Biochemist: The target is an alpha/beta hydrolase: MKCDVLILPGLWNSGPRHWQTLWHERNPHWRRAAHRDWTNPHCDEWVAELDAAIADCQGAPILVAHSLGCMLVAHWALSGSPLKVAGAFLVAPSDVEAATYPADLNCWAPIPLQPLPFPSVVVASANDPFASLDRTGAFAGAWGSRLVEIGDAGHLNADSGHGDWPEGLRLLEQFCDEVSST

The starting design is a 91-residue minibinder: QLSGVELGRIARKYMKIYLKYFPEFDLIEHKLMNFQRAPGGVSKRELRESLDEIEREYDTRKGQLSSEDREEMRELLDQMKEIVDEMPDDQ

Co-folded model of the target and the binder:
Amino acid sequence: MKCDVLILPGLWNSGPRHWQTLWHERNPHWRRAAHRDWTNPHCDEWVAELDAAIADCQGAPILVAHSLGCMLVAHWALSGSPLKVAGAFLVAPSDVEAATYPADLNCWAPIPLQPLPFPSVVVASANDPFASLDRTGAFAGAWGSRLVEIGDAGHLNADSGHGDWPEGLRLLEQFCDEVSST
Amino acid sequence: QLSGVELGRIARKYMKIYLKYFPEFDLIEHKLMNFQRAPGGVSKRELRESLDEIEREYDTRKGQLSSEDREEMRELLDQMKEIVDEMPDDQ
């Protein structure tokens, strides 16, 4: 794949069996965002850390985000950074406004619902316990993302049984081809 | 009383200590994530099953912890068990 990638994990980073980690191991030149605090994610701190990570990229990367990492992209875009990305591949966005979402993490609300200033794809699971399809569809609509529904895929975390997630990688490769065609 | 908010907070404290020692073990991560959705998002039975698994992992690995961290993790586990036991029974 000819696109540069910056990986954005969610809460607690992504462990050794997570598809983000497995993809990174196969593509060691890809980059991965680092956060000071993976267990108590402060939105403005994570936005600043993402901005710095994008600034360190040689060009405009595709952001490959999971869960809370998807909300990070939306907040970063709202922050008005002049830095450019080639696009965003947004997997299983977590609904930080859901009644079941931890109230002490409310700095991530309200969810930014403005069009993203770059191409984007939202990959949605029909039985994701962290966001309904209705909510994820609303996010994709507001962000101007193409919505890809992949059936009953859980939260697309390590325990969801996807391993290296070959179908997800094909979707990313297609997206890379799309954003690379001028 | 917002026992669901407290449960999620306690689980994150537990995970923070756990990751100091075992940053590569993402099986326990999934079980602790269930506590981020309670109450109303996960059944009492599912939370109990998760706690049993977390406790088995703790018992297996506690010898690798400092005595201070072992005590704190034990206390957090006990707090999570108490909160879950006080939840309404599943329908």

Where do they meet?

Structural biologist: Mostly on the target's loops. Met15 in binder helix 1 and Glu29, Leu32 and Met33 in helix 2 gather around target Trp12. Binder Arg9 and Arg12 form salt bridges with target Asp104, as binder Asp26 does with target Arg17. All structures and outcomes here are computed predictions, not measurements.

Biochemist: What happens if the binder takes Glu24 to Gly, Leu27 to Gln and Met33 to Ile?

Structural biologist: Computed binding goes down. Met33 originally rests against target Leu11, Trp12 and Phe130, where branched isoleucine may fit less readily. The variant has no reliable placement, so its contacts are unknown.

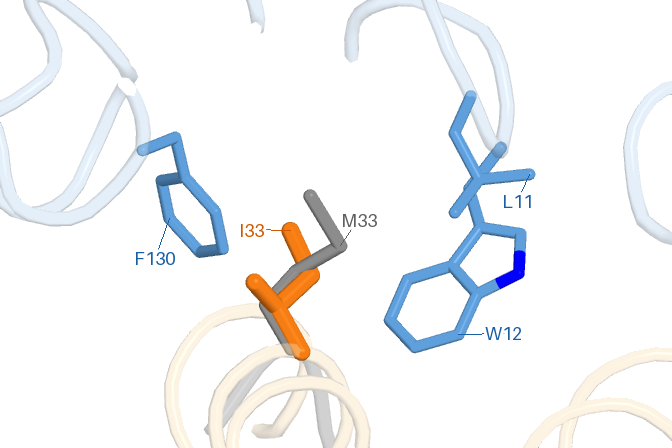
Met33 to Ile beside target Leu11, Trp12 and Phe130, with the old side chain gray, the new orange and target residues blue. Only one of the repeated predictions is pictured each time, with dashes for its possible hydrogen bonds; the description keeps to bonds found in a majority of the models.

Biochemist: And Met15 to Tyr with Gln36 to Arg?

Structural biologist: This scores below the starting design. Met15 contacts target Trp12, and Gln36, in helix 2, target Pro102. Larger replacements might crowd those spots, though their arrangement is uncertain.

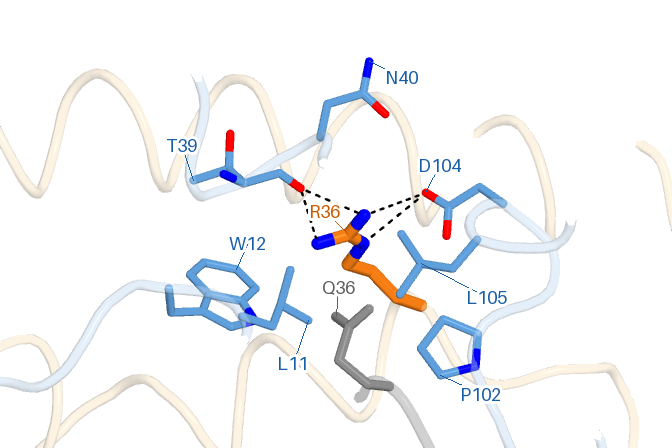
Gln36 to Arg near target Trp12, Pro102 and Asp104.

Biochemist: What about Arg9 to Asn and Glu29 to Ser?

Structural biologist: The pair is predicted to be damaging. No dependable complex emerges, but neutral asparagine cannot keep the salt bridge to target Asp104, and serine offers target Trp12 less surface.

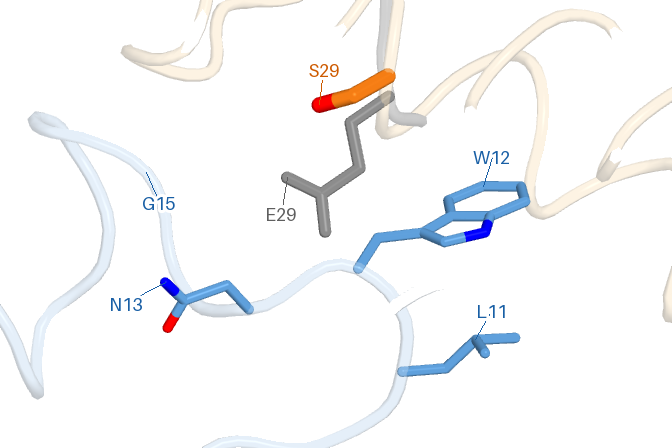
Glu29 to Ser beside target Trp12 and Asn13.

Biochemist: Leu27 to Arg, Leu32 to Phe and Pro39 to Lys?

Structural biologist: They are expected to reduce affinity. Of the original residues, only Leu32 makes substantial contact, with target Trp12. A rigid ring may fit poorly there, but the new geometry is unresolved.

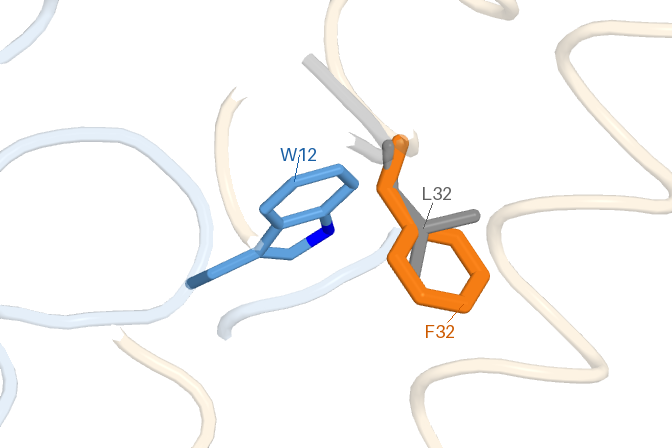
Leu32 to Phe beside target Trp12.

Biochemist: How about Met15 to Leu with Asp26 to Val?

Structural biologist: The variant is expected to be a weaker binder. Asp26, in helix 2, lies against target Gly15, Pro16, Arg17 and Ala158, engaging both Arg17's charge and its backbone. Valine's side chain can make neither polar interaction, a plausible cause, although the variant's position is unclear.

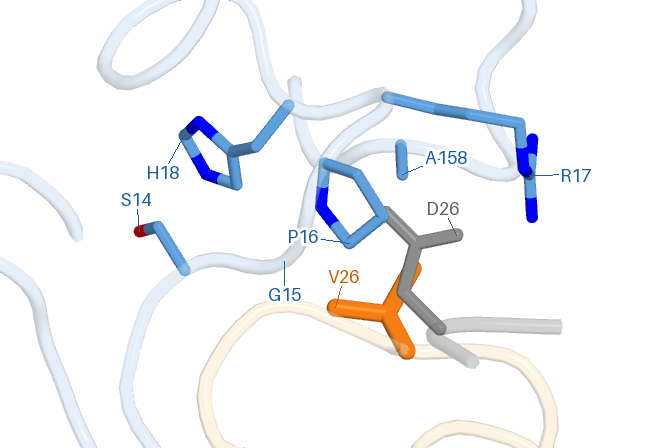
Asp26 to Val among target Gly15, Pro16, Arg17 and Ala158.

Biochemist: Leu27 to Pro with Arg37 to Glu?

Structural biologist: Computed binding falls, with no trustworthy placement. Proline may disrupt helix 2, and glutamate may not replace the long Arg37 side chain lying against target Pro129 and Phe130.

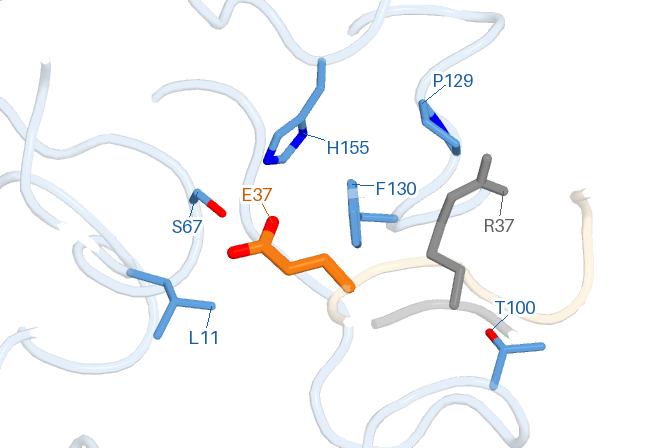
Arg37 to Glu, overlaid on the earlier pose, near target Pro129 and Phe130.

Biochemist: What of Leu19 to His and Glu24 to Gln?

Structural biologist: They are predicted to be damaging, and leave the binding mode uncertain. Leu19, in helix 1, only grazes target Thr39, and loop residue Glu24 brushes target Pro16. Such light contacts don't explain the result.

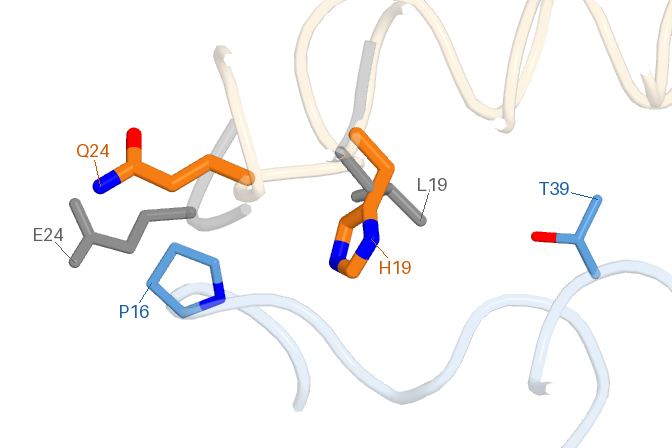
Glu24 to Gln and Leu19 to His with target Pro16 and Thr39.

Biochemist: Glu24 to Ser with Met33 to Ala?

Structural biologist: That scores below the starting design. Alanine probably leaves a gap beside target Leu11, Trp12 and Phe130, though the modelled complex is too uncertain to show it.

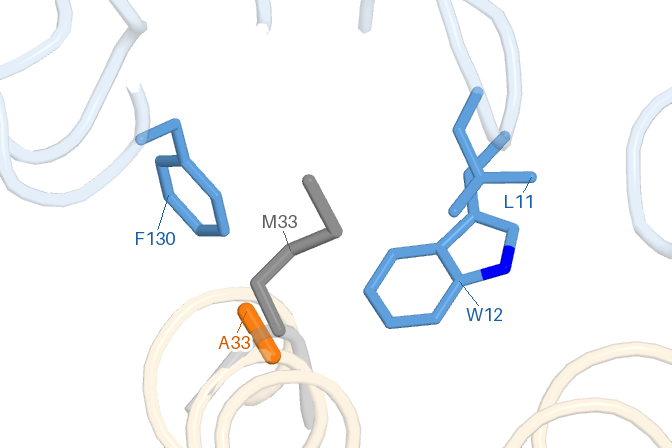
Met33 to Ala beside target Leu11, Trp12 and Phe130.

Biochemist: And Glu24 to Ile with Met33 to Trp?

Structural biologist: Expected affinity drops, again without a settled placement. Tryptophan may be too bulky. Taken with isoleucine and alanine, this suggests the patch suits methionine's slender, flexible chain, but each of those variants also changes position 24.

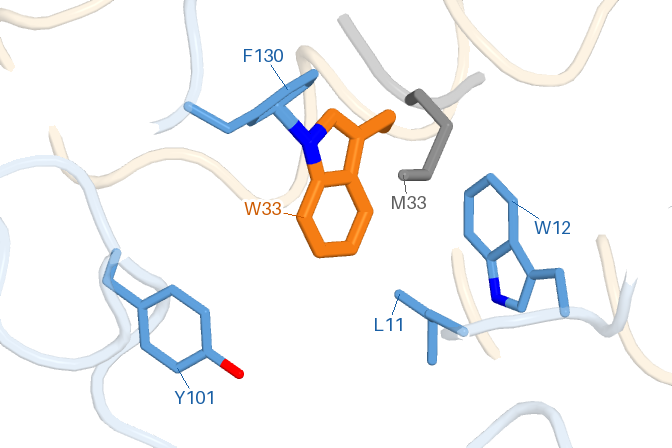
Met33 to Trp among target Leu11, Trp12, Tyr101 and Phe130.

Biochemist: What does pairing Met15 to Tyr with Arg37 to Glu do?

Structural biologist: Computed binding goes down. Packing against target Trp12, Pro129 and Phe130 could suffer, but the new contacts cannot be read reliably, and neither substitution appears alone.

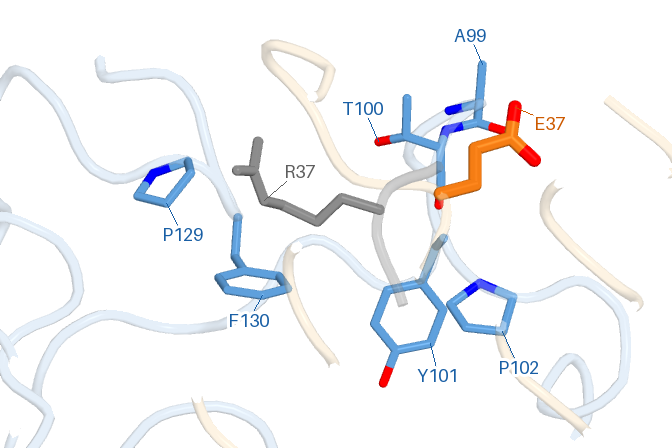
Arg37 to Glu, superimposed on the earlier pose, near target Pro102, Pro129 and Phe130.

Biochemist: Lys31 to Pro, Asn34 to Asp and Pro39 to Lys?

Structural biologist: This is expected to bind more weakly, and its orientation is doubtful. Lys31 and Asn34 make no consistent target contact, while loop residue Pro39 skims target Thr100. The effect may be indirect, with proline distorting helix 2.

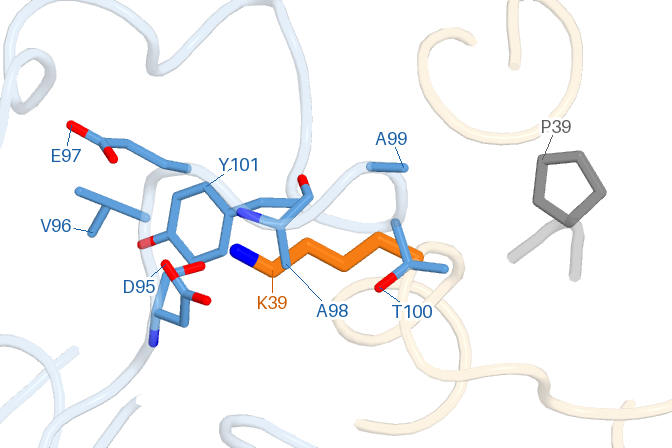
Pro39 to Lys, overlaid on the earlier pose, near target Ala99, Thr100 and Tyr101.

Biochemist: Leu19 to His, Phe25 to Val and Lys31 to Met?

Structural biologist: The variant scores below the starting design, which remains the best design so far. No convincing complex is predicted, and the original residues make little or no steady contact, leaving the cause unexplained.

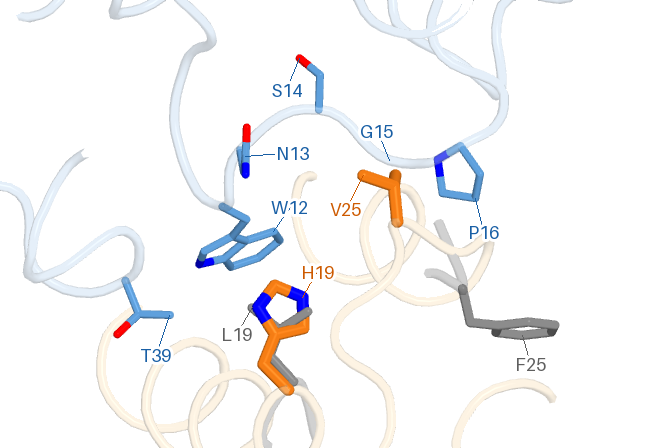
Phe25 to Val and Leu19 to His, laid onto the earlier pose, near target Trp12, Ser14 and Thr39.

Biochemist: What about Arg9 to Lys, Leu19 to Met and Glu24 to Asp?

Structural biologist: Computed binding goes up sharply, making this the best design so far. Met19 reaches target Trp12, whereas leucine only grazes target Thr39, and binder Asp26 gains a backbone hydrogen bond to target Arg17. Lys9 touches target Asp104 without the former salt bridge, and Asp24 still brushes target Pro16. Fuller burial of the tryptophan may help, but the substitutions share the credit.

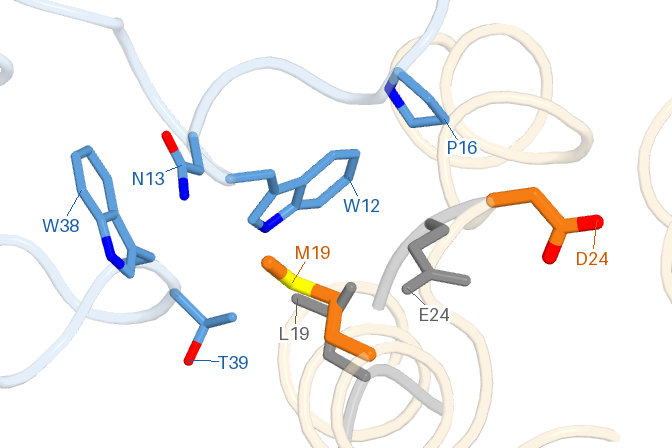
Leu19 to Met and Glu24 to Asp with target Trp12, Pro16 and Thr39.

Biochemist: Building on that design, Leu27 to Arg and Gln36 to Met?

Structural biologist: The pair is predicted to be advantageous, and both carry forward. In the parent design Gln36 contacts target Trp12; Met36 spans both Trp12 and Pro102. A flexible, nonpolar chain plausibly suits those rings. Position 27 hardly meets target Arg17 before or after, though its contribution cannot be excluded.

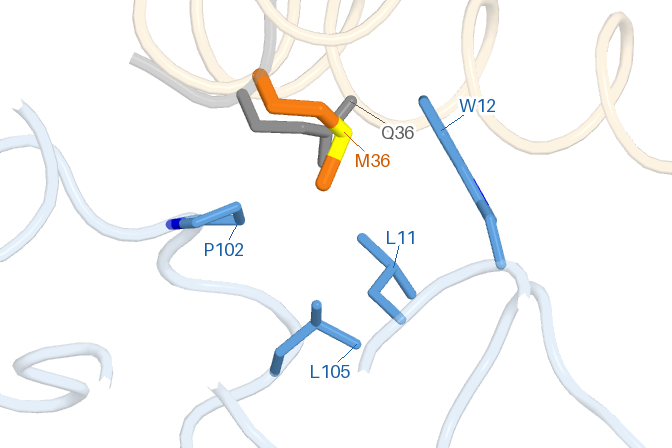
Gln36 to Met beside target Trp12 and Pro102.

Biochemist: Then Leu32 to Phe with Met36 to Gln?

Structural biologist: This scores far below the best design so far. Both positions keep their target partners, but binder Phe25 loses contact with target Ser14, and binder Met33 with target Leu11. The larger ring may displace helix 2, outweighing a salt bridge gained between binder Lys16 and target Asp37.

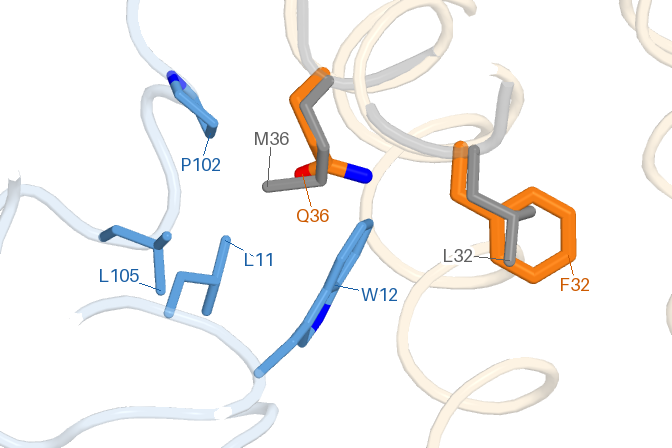
Met36 to Gln and Leu32 to Phe near target Leu11, Trp12 and Pro102.

Biochemist: And Leu32 to Phe with Pro39 to Lys, keeping Met36?

Structural biologist: That is expected to reduce affinity relative to the best design so far. Phe32 still meets target Trp12, and Lys39 only skims the loop around target Thr100. The same contacts disappear elsewhere and the same salt bridge forms, implicating the shared phenylalanine. Retaining Met36 may explain the smaller drop.

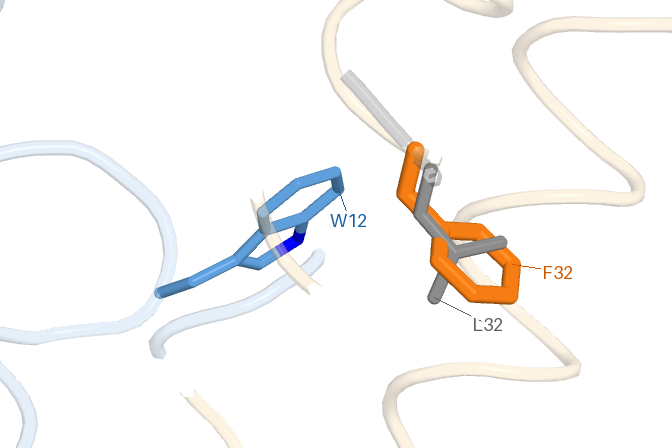
Leu32 to Phe next to target Trp12.

Biochemist: Which design comes out best overall?

Structural biologist: The one combining Arg9 to Lys, Leu19 to Met, Glu24 to Asp, Leu27 to Arg and Gln36 to Met. Its interface is confidently modelled, and it is expected to be a much stronger binder than the starting design.

Its sequence is: QLSGVELGKIARKYMKIYMKYFPDFDRIEHKLMNFMRAPGGVSKRELRESLDEIEREYDTRKGQLSSEDREEMRELLDQMKEIVDEMPDDQ

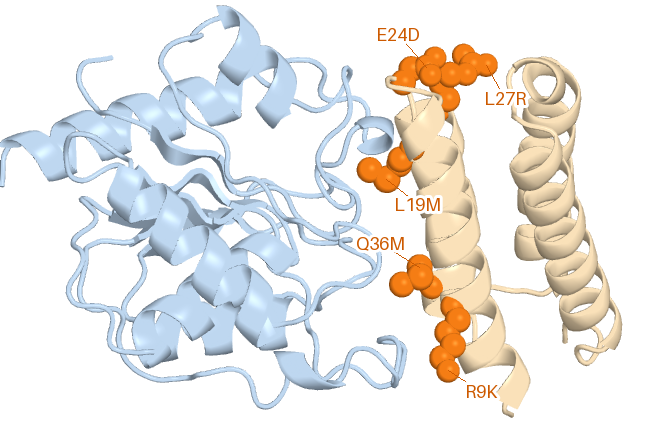
The final complex, with the target pale blue, the binder pale orange and substituted side chains as orange spheres.

Biochemist: So what does this target want from a binder?

Structural biologist: The predictions favor surrounding target Trp12 with flexible, mostly nonpolar side chains: methionines at binder positions 15, 19, 33 and 36, plus Leu32 and Glu29. Around that core, they favor acidic Asp26 against target Arg17, basic Arg12 against target Asp104, and long Arg37 across target Pro129 and Phe130, with binder Phe25 covering target Ser14 and Gly15.

They disfavor variants with aromatic rings at binder positions 15, 32 or 33, shorter side chains at 29 or 33, valine at 26, glutamate at 37, or proline within helix 2. Because every variant combines substitutions, these preferences for individual positions remain inferences.